The target is the S4 RNA-binding domain of tyrosine--tRNA ligase from Rickettsia bellii. The site spans parts of its helices, its C-terminal strands and the adjoining loops.

Target sequence: ITAFELFHEAGLATSKSEARKLIRGKGAKVNDQLIEDENMVINTTFLLDNKVIKLSAGKKRHILVKI

The binder is an antibody Fv with a heavy chain (HC) and a light chain (LC).

Starting sequence: VH: QVQLQQSGPRLVRPSQTLSLTCAISGDSITSSRAHWSWIRQSPSRGLEWLGRTLYSRFEVNDYAVSVKSRITVNPDTSRNQFTLQLNSVTPEDTALYYCAREPIADDDGPPLLDYWGQGTLVTVSS VL: QSALTQPASVSGSPGQSITISCTGTSSDIGAYKYVSWYQQHPDKAPKVLLYEVSKRASGVSSRFSGSKSGNTASLTISGLQAEDQADYHCSSYEIYGQPVFGGGTKLTVL

Every structure and binding outcome here is predicted by computation, and none is measured. Numbering runs sequentially along each chain, without an antibody numbering scheme. Each variant is built on and compared with the template, the best design so far.

At the start, CDR-H2 lies against the target's first helix and final strand. CDR-H3 and the LC loops gather around target T14, and CDR-L3 also reaches target R61.

Variant 1. With LC Y32N+E94D, the binder is predicted to hold the target less firmly. In the template, LC Y32 of CDR-L1 rests against target E18, and LC E94 of CDR-L3 grazes target T14. The changes remove an aromatic ring and shorten an acidic side chain. The variant has no reliable modelled placement, so its contacts cannot show which matters. The template stays.

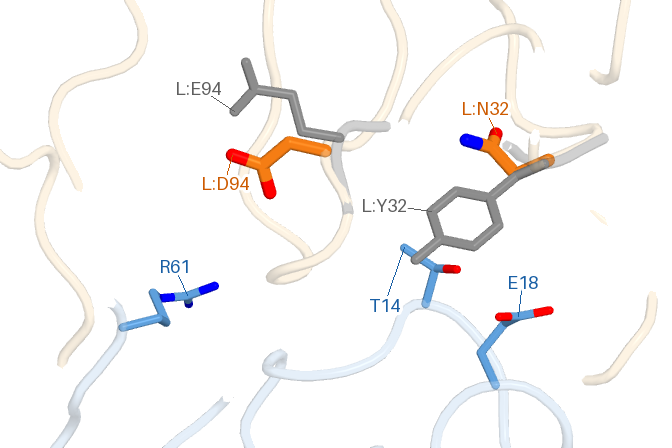
LC Y32N+E94D, with old side chains in gray, new ones in orange, and target T14, E18 and R61 in blue. Each close-up shows one of several predicted models, with close polar atoms joined by dashes; the text counts only contacts that most of the models share.

Variant 2. Annotation for HC F58W + LC G97E: predicted to be strongly affinity-reducing. HC F58 of CDR-H2 sits in a mostly hydrophobic patch of target L6, E9, A10, V65 and I67. LC G97 of CDR-L3 skims the target loop at G11, L12 and T14. Either the larger ring or a charged side chain beside that loop could disturb the fit, but the new contacts are uncertain. Neither change is kept.

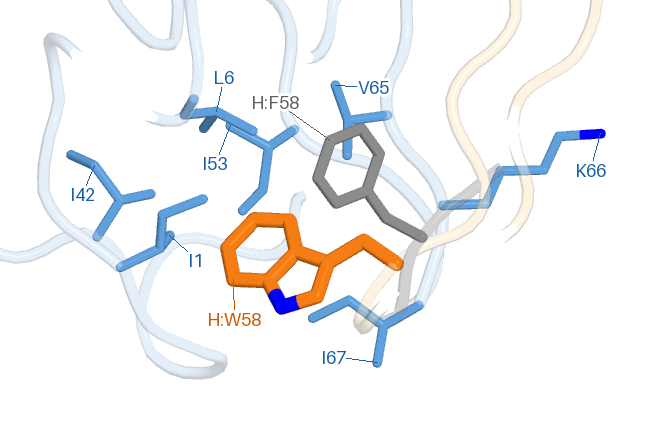
HC F58W with target I1, L6, V65 and I67.

Variant 3. HC D108L+P111Y against the target: very unfavorable in the prediction. In CDR-H3, HC D108 has no consistent partner, while HC P111 leans on target T14. Replacing a charge with a hydrophobe and a rigid proline with a bulky tyrosine may reshape the loop, though no dependable complex emerges to confirm this. The template stands.

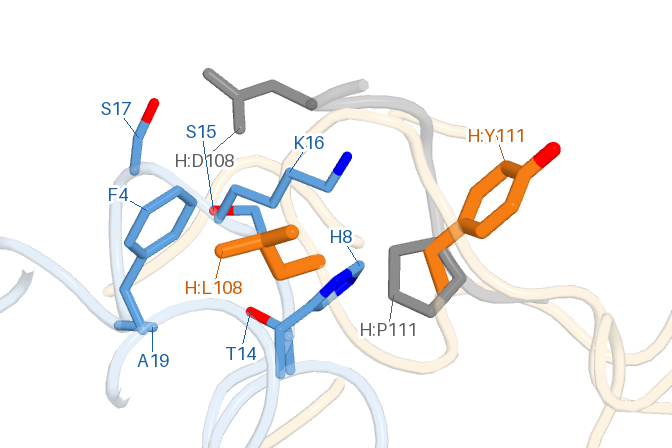
HC D108L+P111Y overlaid on the template's pose, with target H8, T14, S15 and K16.

Variant 4. With HC D107L+D108L, the binder is expected to hold the target far less firmly. HC D107 only brushes target K16 in the template, and the leucines cannot be placed with confidence. Direct contacts explain little of the loss. The aspartates may keep CDR-H3 solvated or offer longer-range attraction to the lysine. Both stay.

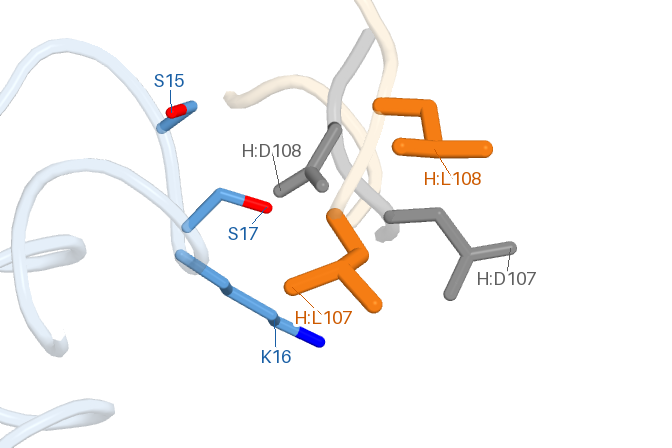
HC D107L+D108L overlaid on the template's pose, with target S15, K16 and S17.

Variant 5. Annotation for HC A105T+D108Y: strongly affinity-reducing, as computed. HC A105 of CDR-H3 lightly meets target H8 in the template. Threonine adds branching near the backbone, while tyrosine replaces a charge with a large ring. Either might alter the loop, but the variant's binding geometry is unresolved. The pair is dropped.

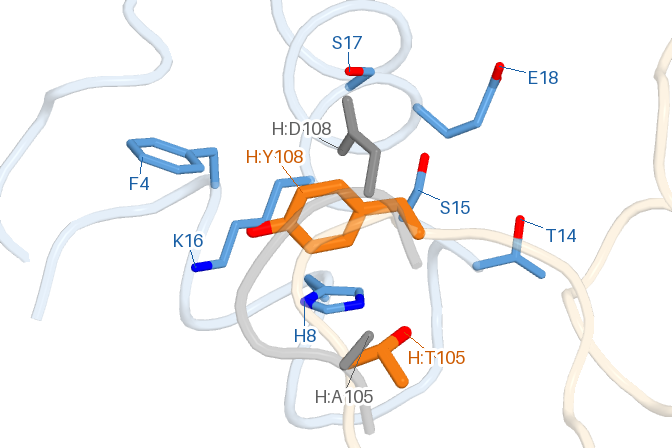
HC A105T+D108Y overlaid on the template's pose, with target F4, H8, T14 and K16.

Variant 6. HC F58H+D108N against the target: predicted to be very unfavorable. Histidine is smaller and more polar than phenylalanine, and plausibly a poorer partner for target L6, V65 and I67. Asparagine keeps the shape of HC D108 but removes its charge. With no trustworthy pose, the two effects cannot be separated, and the template is unchanged.

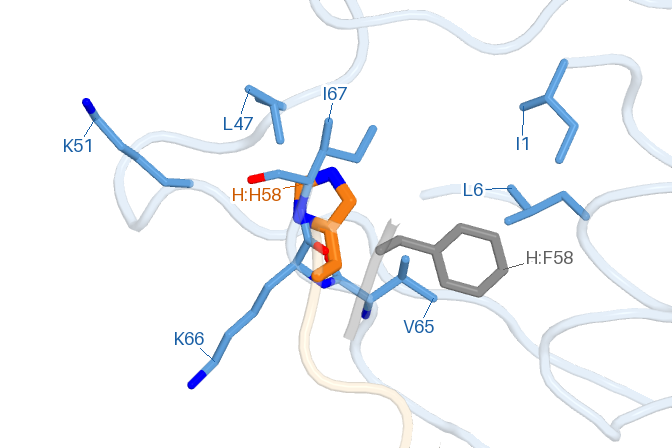
HC F58H overlaid on the template's pose, with target I1, L6, V65 and I67.

Variant 7. With LC Y32H+E94D, the modelled binder holds the target far less firmly. Histidine keeps a ring where tyrosine meets target E18, but whether that contact survives is unclear because the complex is poorly defined. Variant 1 shares LC E94D, which makes the shorter acid a suspect without isolating it. Neither change is adopted.

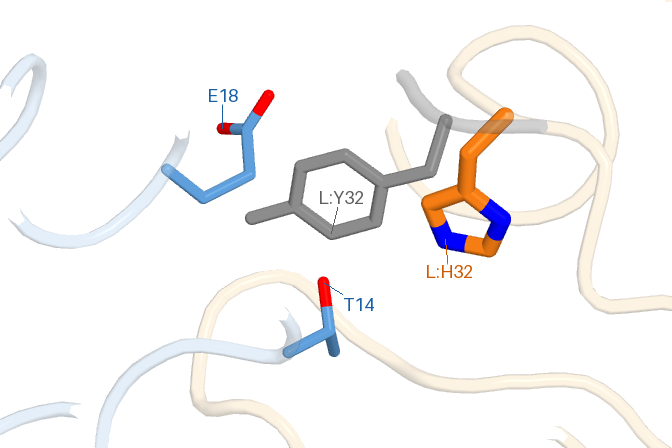
LC Y32H with target T14 and E18.

Variant 8. Annotation for HC A105S + LC Y96F: predicted to be roughly affinity-neutral. HC S105 grazes target H8 as alanine does. Like the tyrosine, LC F96 lies against target L22, A57, G58 and R61 and keeps the backbone hydrogen bond to R61. Elsewhere, HC F58 gains contact with target I1. The hydroxyl of LC Y96 appears dispensable, with the ring doing the packing. Without a clear gain, the template stays.

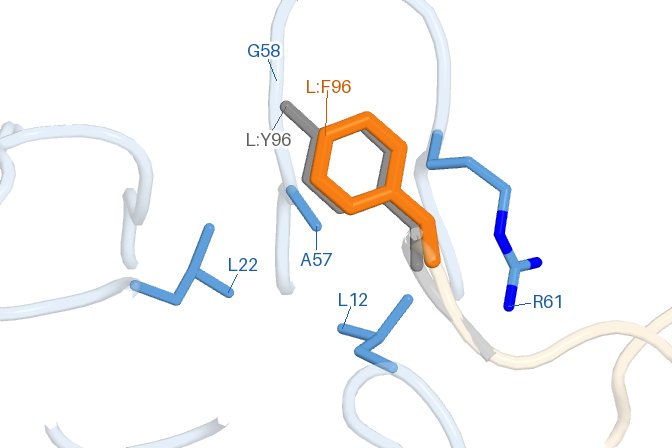
LC Y96F with target L22, A57, G58 and R61.

Variant 9. HC F58W+D106E against the target: essentially no predicted effect. HC W58 keeps target L6, V65 and I67, adds I1, and gives up E9 and A10. In CDR-H3, the longer HC E106 just reaches target K16, whereas aspartate has no regular contact. The patch can apparently accommodate tryptophan, which casts suspicion on LC G97E in variant 2. The changes are not carried forward.

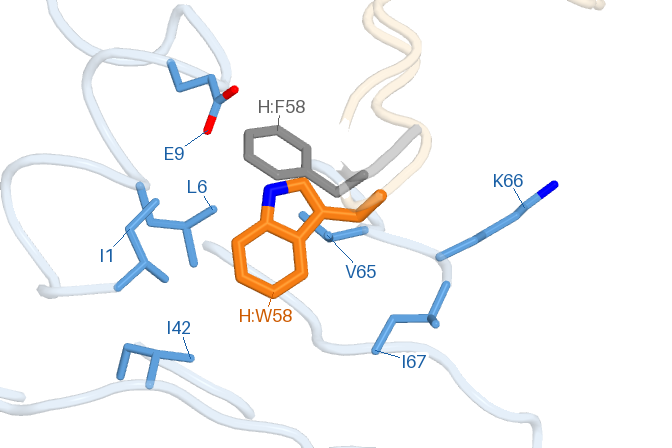
HC F58W with target I1, L6, E9, V65 and I67.

Variant 10. With HC R57Y + LC Q98D, the binder is predicted to hold the target much less firmly. HC R57 of CDR-H2 contacts target I1 and forms a salt bridge with target E9, which tyrosine cannot reproduce. LC Q98 of CDR-L3 lies along target R61. Aspartate might seem a good match for that arginine, but it is shorter, and HC D62 already supplies an acidic partner. The new geometry is uncertain, so both remain possible causes. The template stands.

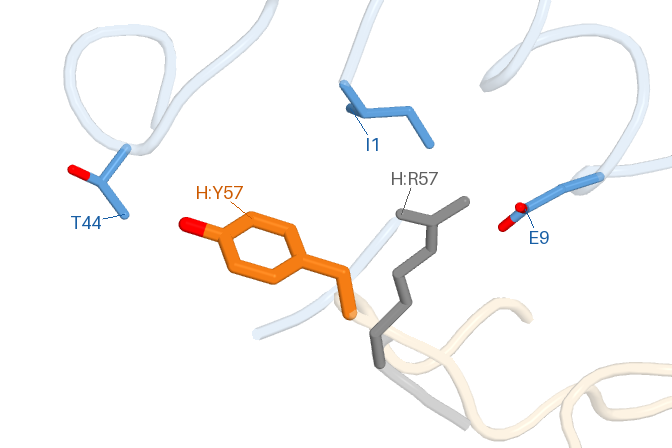
HC R57Y with target I1, E9 and T44.

Variant 11. Annotation for HC S56G + LC G97A: predicted to be strongly affinity-enhancing. Where LC G97 only skims the target loop, alanine settles against target L12, A13 and T14, its methyl plausibly filling a small gap. HC position 56 has no steady contact before or after. Glycine there may let CDR-H2 turn more easily just ahead of HC R57 and F58. The gain belongs to the pair, and this variant becomes the template.

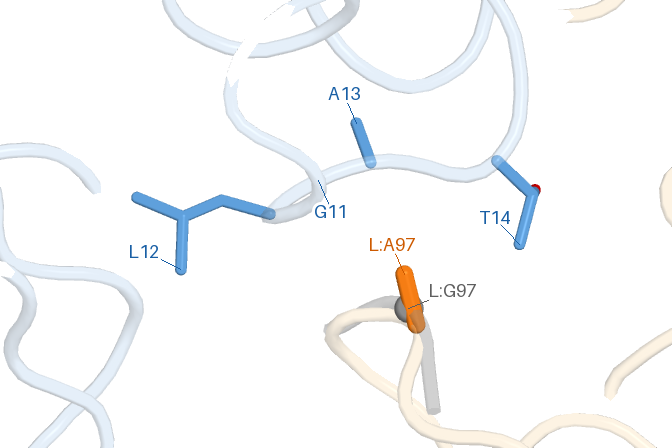
LC G97A with target G11, L12, A13 and T14.

Variant 12. HC L54I + LC P99A against the target: very unfavorable, as modelled. HC L54 of CDR-H2 has only glancing contact with target E9, and LC P99 of CDR-L3 has no stable partner. These contacts do not explain the loss, and the variant's own are unresolved. Isoleucine's beta-branching or the removal of proline's constraint may distort a binding loop. Both changes are dropped.

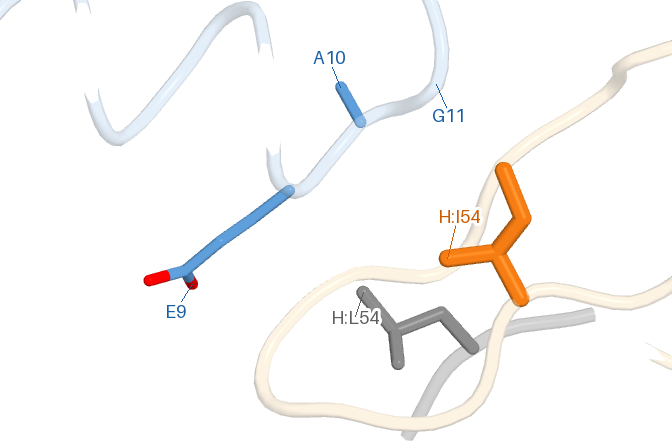
HC L54I with target E9, A10 and G11.

Variant 13. With HC S32R+P111Y, the binder is computed to hold the target far less firmly. HC S32 of CDR-H1 makes no lasting contact, and arginine adds bulk and charge there. Tyrosine again replaces the proline beside target T14, and again no reliable complex results. Together with variant 3, this suggests that HC P111Y is poorly tolerated, though it is not isolated. The template stays.

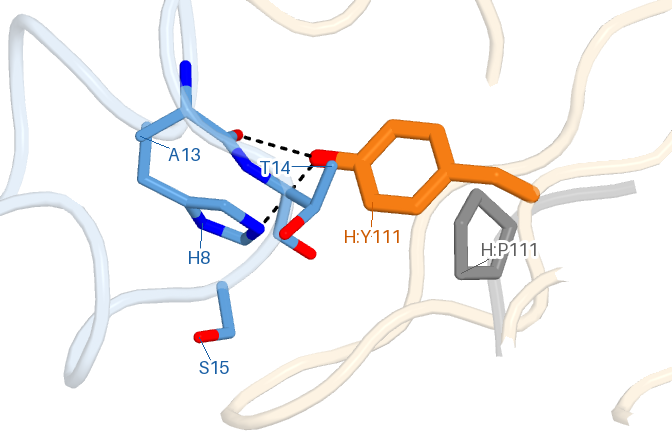
HC P111Y with target H8, A13, T14 and S15.

Variant 14. Annotation for HC P111Q + LC Y96V: strongly affinity-reducing in the prediction. HC Q111 keeps contact with target T14 and adds a hydrogen bond to its backbone. LC V96 retains the packing and backbone hydrogen bond with target R61 but loses target L22, A57 and G58. HC H35 also loses its packing against target A10, and LC A97 against target T14. Valine is probably too short to replace the ring, although losing the proline may also cost. Neither change is kept.

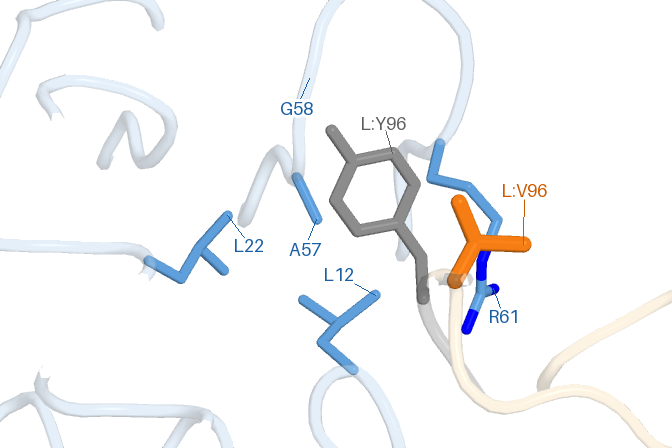
LC Y96V with target L22, A57, G58 and R61.

Variant 15. LC Y32N+A97G against the target: predicted to be favorable. LC Y32 rests on target T14 and E18 in the template, whereas asparagine has no persistent contact. Restoring LC G97 trades alanine's packing for light contact with target G11, L12, T14 and R61. The contacts do not explain the gain. The result suggests that HC S56G matters in variant 11, and adds to the suspicion of LC E94D in variant 1, though the backgrounds differ. This variant becomes the template.

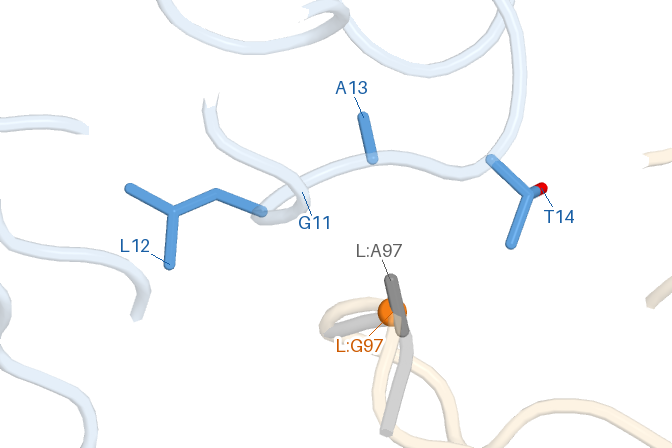
LC A97G with target G11, L12, A13 and T14.

Variant 16. With HC F58W+N61F, the binder is expected to hold the target far less firmly. HC W58 keeps target I1, L6, V65 and I67 but exchanges E9 and A10 for N43 and I53. Also in CDR-H2, HC N61 grazes target I63 and L64, while its replacement lies against target K66. HC K68 gains a hydrogen bond to the backbone of target H62, and HC V60 loses target I63. Two larger side chains may shift the loop. Since variant 9 tolerates tryptophan, HC N61F or the combination is the likelier cause. The template stays.

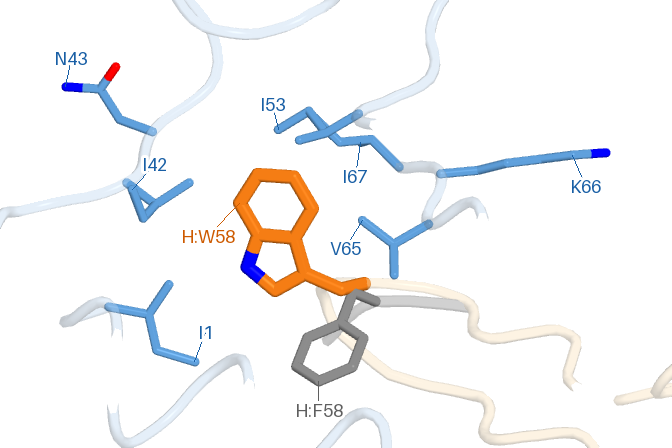
HC F58W with target I1, N43, I53, V65 and I67.

The best design is variant 15, which differs from the start by HC S56G + LC Y32N. It is predicted to bind far better than the start, with a confidently modelled interface, although neither changed residue steadily contacts the target.

Final sequence: VH: QVQLQQSGPRLVRPSQTLSLTCAISGDSITSSRAHWSWIRQSPSRGLEWLGRTLYGRFEVNDYAVSVKSRITVNPDTSRNQFTLQLNSVTPEDTALYYCAREPIADDDGPPLLDYWGQGTLVTVSS VL: QSALTQPASVSGSPGQSITISCTGTSSDIGANKYVSWYQQHPDKAPKVLLYEVSKRASGVSSRFSGSKSGNTASLTISGLQAEDQADYHCSSYEIYGQPVFGGGTKLTVL

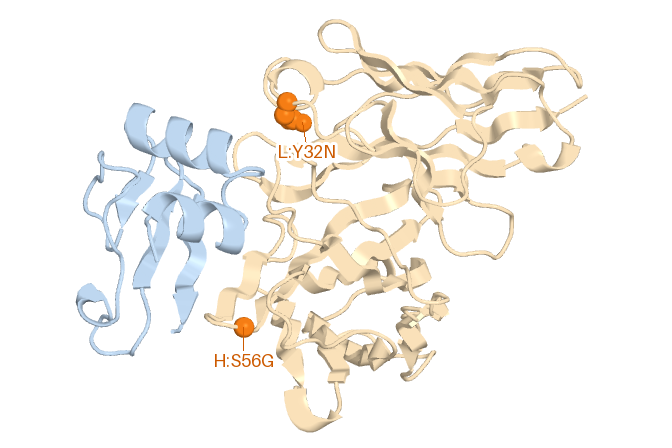
The final complex, with the target in pale blue, the binder in pale orange, and the changes HC S56G + LC Y32N as orange spheres.

For this target, the predictions favor a CDR-H2 that combines hydrophobic packing with polar anchors. HC F58 supplies a nonpolar ring for target I1, L6, V65 and I67, while the compact HC V60 covers target A10, I63 and V65. Basic HC R57 pairs with target E9, and acidic HC D62 in the adjoining framework pairs with target R61. HC H35, HC R52 and the backbone of HC E59 hydrogen-bond to the target backbone at E9, G11 and K66, respectively.

On the light chain, they favor tyrosine or phenylalanine at LC 96 to span target L22, A57, G58 and R61, with LC Q98 alongside that arginine and LC Y34 and Y93 around target T14. LC 97 suits a small residue, glycine or alanine, and LC 32 needs no ring when HC 56 is glycine.

The predictions argue against a polar ring at HC 58, bulk at HC 61, an acid at LC 97 or 98, and shorter side chains at LC 94 or 96. They also discourage replacing HC L54, HC R57, HC D107, HC D108, HC P111 or LC P99. Each caution is an inference from paired changes, but together they suggest that residues shaping the loops deserve as much care as those touching the target.